A nanobody against the trivalent organoarsenical cleaving enzyme

The starting design was a nanobody (VHH) with no settled way of sitting on its target, the trivalent organoarsenical cleaving enzyme of Thermomonospora curvata. All structures and binding outcomes described here are predictions, with no experimental measurements behind them.

Target sequence: MSRVQLALRVPDLEASIGFYSKLFGTGPAKVRPGYANFAIAEPPLKLVLIEGAGEDATRLDHLGVEVEDSAQVGHAARRLKESGLATVEENDTACCYAVQDKVWVTGPGGEPWEVYVVKGDADTLAKADDSACCTPRDSGSAGAAVGADCC

Starting nanobody: QVQLQESGGGLVQPGGSLRLSCAASGFNSDKGYESWVRQAPGEGREWVSGILISGDFTDYADSVKGRFTIARDNVKNTLYLLMDSLKSDDTAVYYCAKYESSSSGSARPRYVSWGQGTQVTVSS

Residues are numbered sequentially along each chain, not by an antibody scheme. Each round was built on, and compared with, the best design so far, called the parent sequence.

Round 1 made the substitution S101N in CDR3, and it scored below the parent sequence. Asparagine offers a somewhat larger neutral polar group than serine, but neither version could be placed reliably on the target, so no contacts explain the drop. Ser101 stayed.

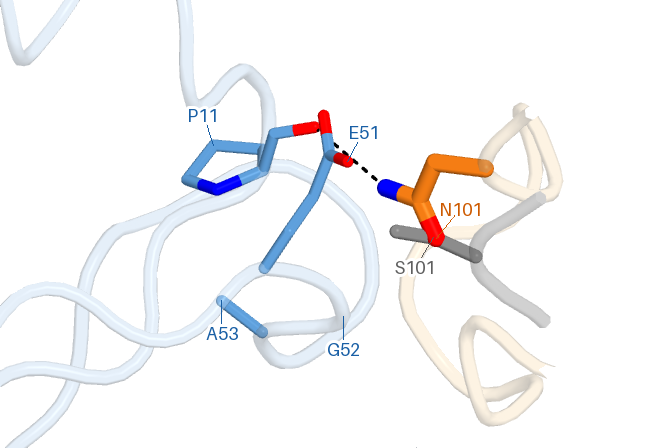
S101N, with the old side chain in gray, the new one in orange, and target Pro11, Glu51, Gly52 and Ala53 in blue. Here and below, any dashes link polar atoms that lie close in one sampled model; a bond that most other predictions lack is treated as absent in the text.

Round 2 tried S101R, which ranked slightly higher. Where there had been no dependable pose, Arg101 now lay against target Glu51, formed a salt bridge with it and hydrogen-bonded to the backbone of target Pro11. A long, positive side chain plausibly suited a spot offering both a carboxylate and an accessible backbone. S101R was carried forward.

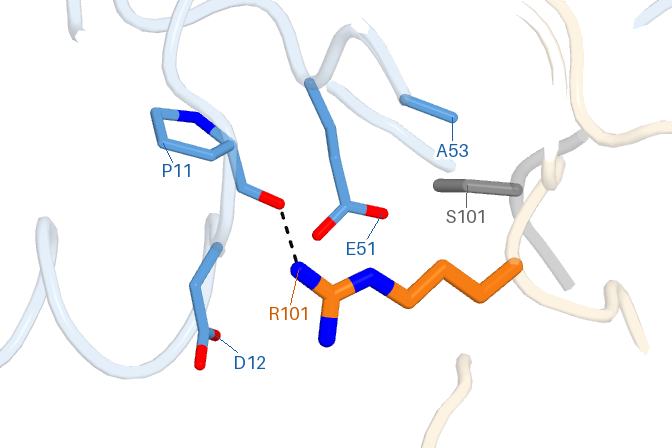
S101R with target Pro11, Asp12, Glu51 and Ala53.

Round 3 combined L52K in CDR2 with P109V in CDR3, and the pair was predicted to diminish binding. In the parent sequence, Leu52 rested against target Glu14 and Pro109 had no consistent partner. With both replaced, the nanobody lost its defined pose. Either a charge at a nonpolar contact or a loop loosened by losing proline could have been responsible. Neither was kept.

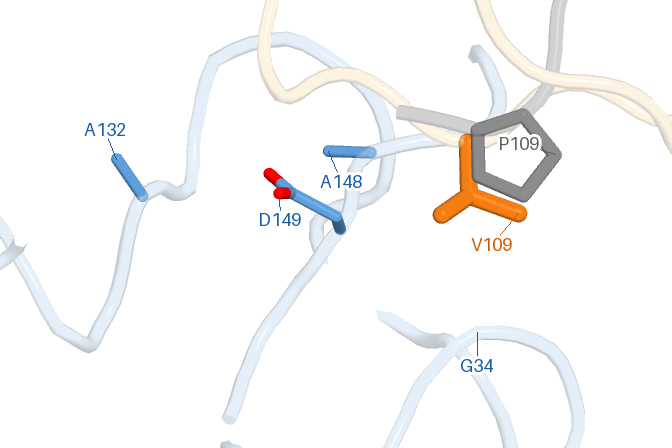
P109V with target Gly34, Ala132, Ala148 and Asp149.

In round 4, L52R alone ranked lower and was dropped. One might have expected arginine to pair with target Glu14, which Leu52 had touched, but the pose again became uncertain. Together with the lysine result, this suggested that binder position 52 needed nonpolar packing more than a complementary charge.

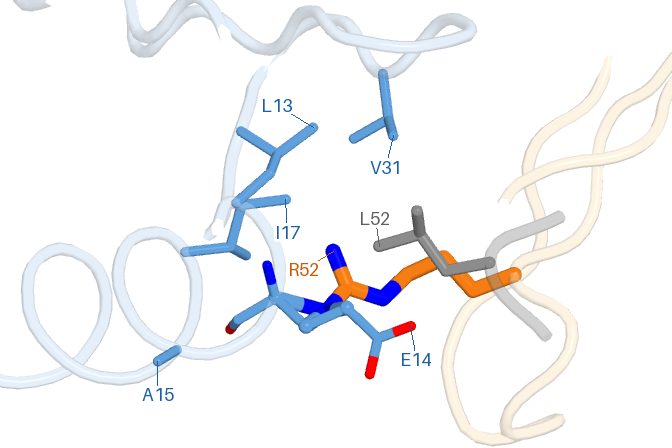
L52R with target Leu13, Glu14, Ala15, Ile17 and Val31.

Round 5 paired K31R in CDR1 with L52V, and this was predicted to boost binding greatly. Arg31 kept the salt bridge that lysine had made to target Asp12. The pose shifted, and Val52 touched target Val31 as well as Glu14. Binder Ser54 also settled against target Glu14, and binder Asp59 against target Val31 and Arg32. The shorter valine may have let CDR2 sit closer, though neither substitution was tested alone. Both entered the parent sequence.

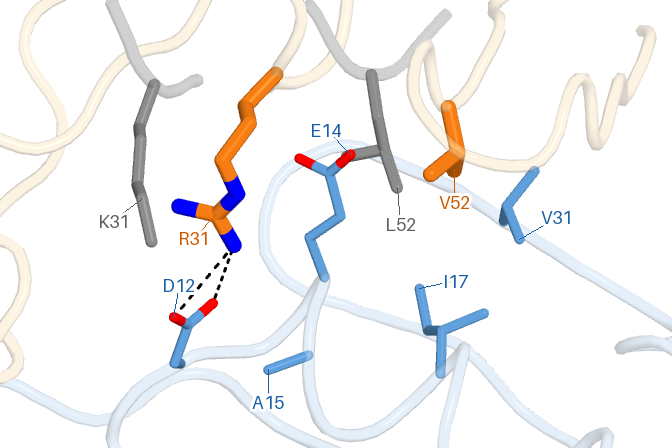
L52V and K31R with target Asp12, Glu14, Ala15, Ile17 and Val31.

Round 6 introduced D59V in CDR2 and R110V in CDR3, leaving the ranking about unchanged. Asp59 had lain along target Lys30, Val31 and Arg32, with a hydrogen bond to the Val31 backbone and a salt bridge to Arg32. Val59 gave up both polar links and leaned on target Pro28, Lys30 and Val31, while Val110 lost the arginine's glancing contacts. In the shifted pose, binder Phe57 reached target Gly18 and Ser21, so new packing may have offset the losses. The pair was not retained.

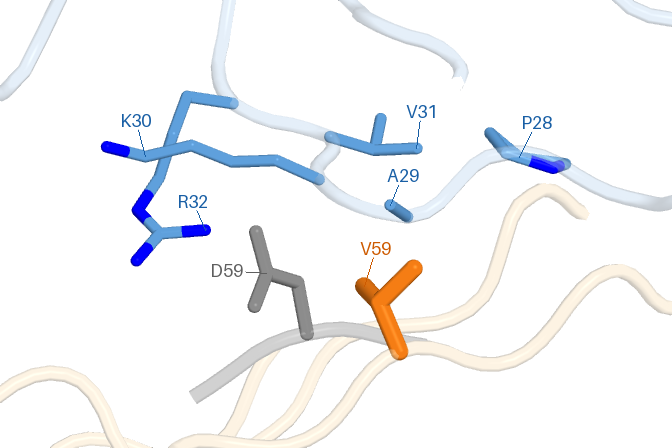
D59V with target Pro28, Ala29, Lys30, Val31 and Arg32.

T58M in CDR2, tried in round 7, scored level with the parent sequence and was set aside. Threonine and methionine each only grazed target Val31, so the longer side chain apparently found nothing more to grip.

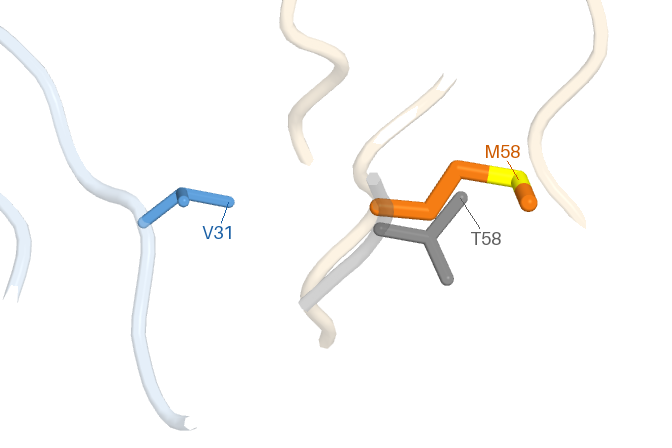
T58M with target Val31.

Round 8 made R31K and R101Y together, with no clear effect on predicted binding. The restored Lys31 did not hold the salt bridge to target Asp12. Tyr101 exchanged the arginine's bridge to target Glu51 for contact with target Asp12 and hydrogen bonds to the backbone of target Pro11 and Leu13. Binder Gly32 and Ser54 lost hydrogen bonds to target Glu14, while the framework picked up target Thr124 and Leu125. The trades seemed to cancel, and the parent sequence stood.

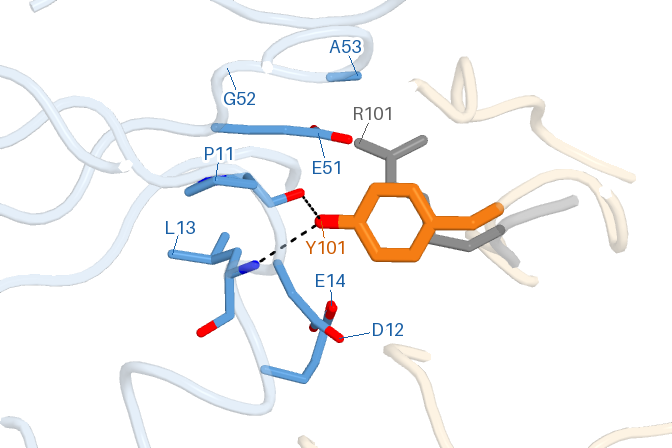
R101Y with target Pro11, Asp12, Leu13, Glu14, Glu51, Gly52 and Ala53.

Round 9 tested V52I with A107Y in CDR3, a combination expected to hurt, though with some doubt. Ile52 kept valine's contacts and added target Ile17. Tyr107 lay against target Ala53, where alanine had merely brushed target Gly54. However, binder Ser54 lost its packing and backbone hydrogen bond to target Glu14, and binder Trp47 left target Pro33. Extra bulk at either position may have disturbed the fit, and both substitutions were discarded.

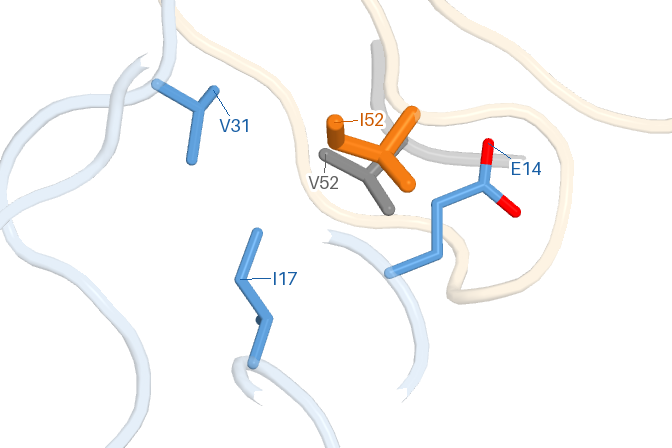
V52I with target Glu14, Ile17 and Val31.

In round 10, A107I ranked about the same as the parent sequence. The alanine's faint touch on target Gly54 disappeared, and isoleucine found no lasting partner. Nearby, binder Arg108 and Arg110 gained hydrogen bonds to the target backbone, while binder Ser106 lost one to target Asp56. The loop seemed to adjust without net benefit, and Ala107 stayed.

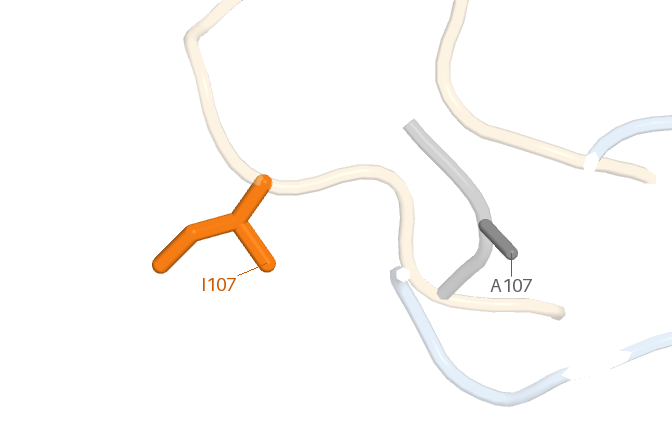
A107I, with the old binder laid onto the new pose and no target residue near enough to draw.

Round 11 made R101Y by itself, and it was expected neither to help nor to hurt. The pose moved, and the salt bridge to target Glu51 gave way to tyrosine packing against target Leu13 and Glu51. A positive charge therefore seemed dispensable here if another large side chain could span the site. Since round 8 differed only by Lys31 and fared similarly, the choice of lysine or arginine there appeared to matter little, at least alongside Tyr101. Arg101 was retained.

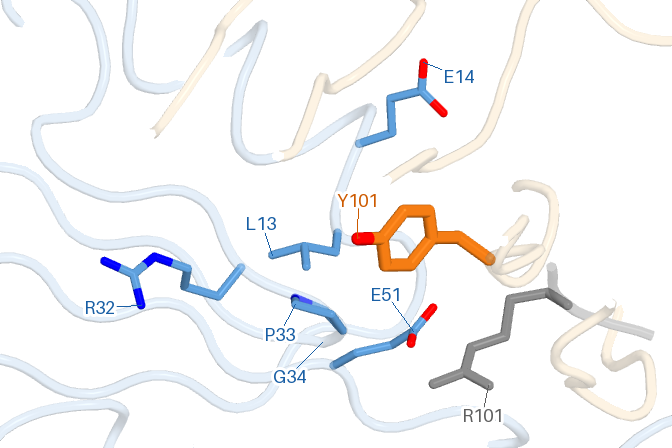
R101Y, with the old binder laid onto the new pose, beside target Leu13, Glu14, Arg32, Pro33, Gly34 and Glu51.

Round 12 brought in R31L and R110N, and the design scored far below the parent sequence. Arg31 had bridged to target Asp12, whereas Arg110 had only skimmed target Pro33, Gly34 and Glu51. Afterwards no reliable pose remained. Leucine cannot pair with a carboxylate, which makes R31L the likelier cause, but its effect was not isolated. Both were rejected.

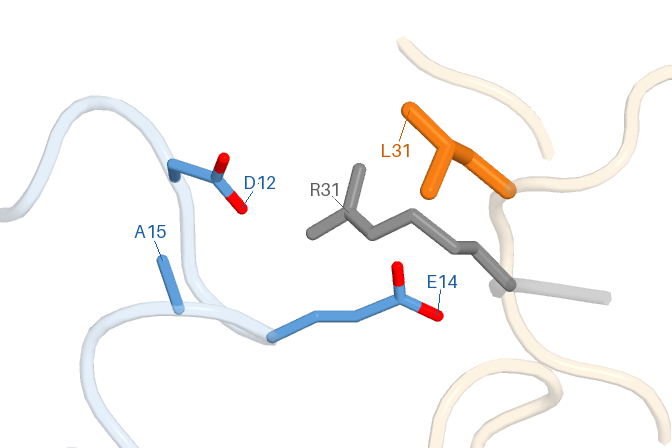
R31L with target Asp12, Glu14 and Ala15.

Round 13 placed S104K in CDR3, and predicted binding held roughly steady. Ser104 had no regular contact, while Lys104 formed a salt bridge with target Asp56. Binder Ser106 lost its hydrogen bond to that same aspartate, so the loop may simply have swapped one polar link for another. The substitution was not adopted.

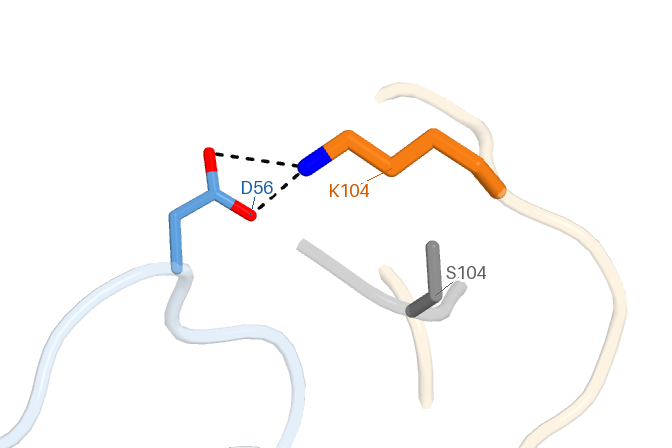
S104K, with the old binder laid onto the new pose, beside target Asp56.

Round 14 tried R110Q, which ranked higher. The arginine's light contacts with target Pro33, Gly34 and Glu51 vanished, and glutamine made no persistent ones, so its own contacts do not explain the gain. The pose shifted, however: binder Tyr99 met target Gly34 and hydrogen-bonded to target Glu51, and binder Arg31 came against target Glu14. Binder Trp47 and Ser106 let go of target Pro33 and Asp56, respectively. Glutamine may have favored this seating, but removing arginine was no guarantee, since the paired substitutions with valine or asparagine here had brought no gain. R110Q was kept.

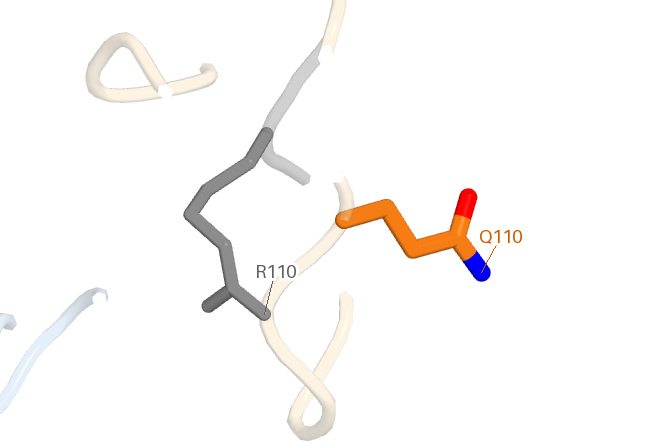
R110Q, with the old binder laid onto the new pose and no target residue within drawing range.

The best design overall thus carried K31R, L52V, S101R and R110Q. It ranked far higher than the starting nanobody, and its interface was predicted with moderate confidence.

Final nanobody: QVQLQESGGGLVQPGGSLRLSCAASGFNSDRGYESWVRQAPGEGREWVSGIVISGDFTDYADSVKGRFTIARDNVKNTLYLLMDSLKSDDTAVYYCAKYERSSSGSARPQYVSWGQGTQVTVSS

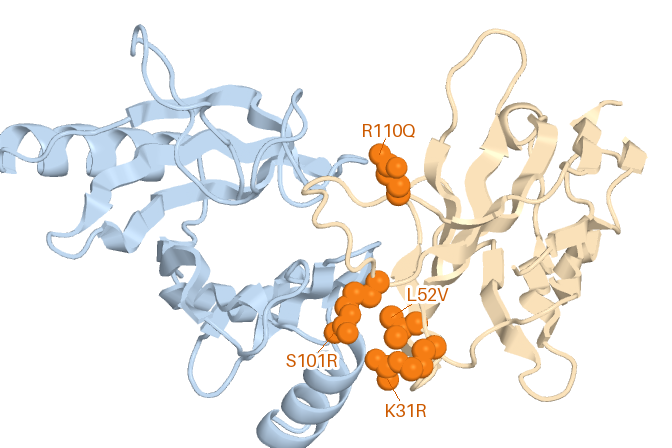
The whole final complex, with the target in pale blue, the binder in pale orange and the side chains that differ from the start as orange spheres.

On this target, the predictions favor a binder that engages the acidic Asp12, Glu14 and Glu51 while covering the stretch from Pro28 to Gly34. In the final model, binder Arg31 paired with target Asp12, and the binder's Gly32 backbone and Ser54 hydrogen-bonded to target Glu14. Binder Tyr33 and Asp59 held the backbone of target Val31, with Asp59 also bridging to target Arg32. Binder Tyr33, Tyr99, Pro109 and Tyr111 gathered around target Pro33, and binder Phe57 covered target Ile17 and Pro28. Most of these positions were never varied, so their roles rest on the model alone.

Among the binder positions explored, the predictions favor a basic residue at 31 and a compact nonpolar one, valine, at 52 against target Glu14 and Val31. They favor a large side chain able to reach target Glu51 at 101, either arginine or tyrosine, and glutamine at 110, apparently for an indirect effect on the pose. Added bulk at 58 or 107 and a new salt bridge from 104 offered no predicted advantage. The predictions argue against asparagine at 101, against long positive side chains at 52 despite the nearby acid and, more tentatively, against a hydrophobic residue at 31.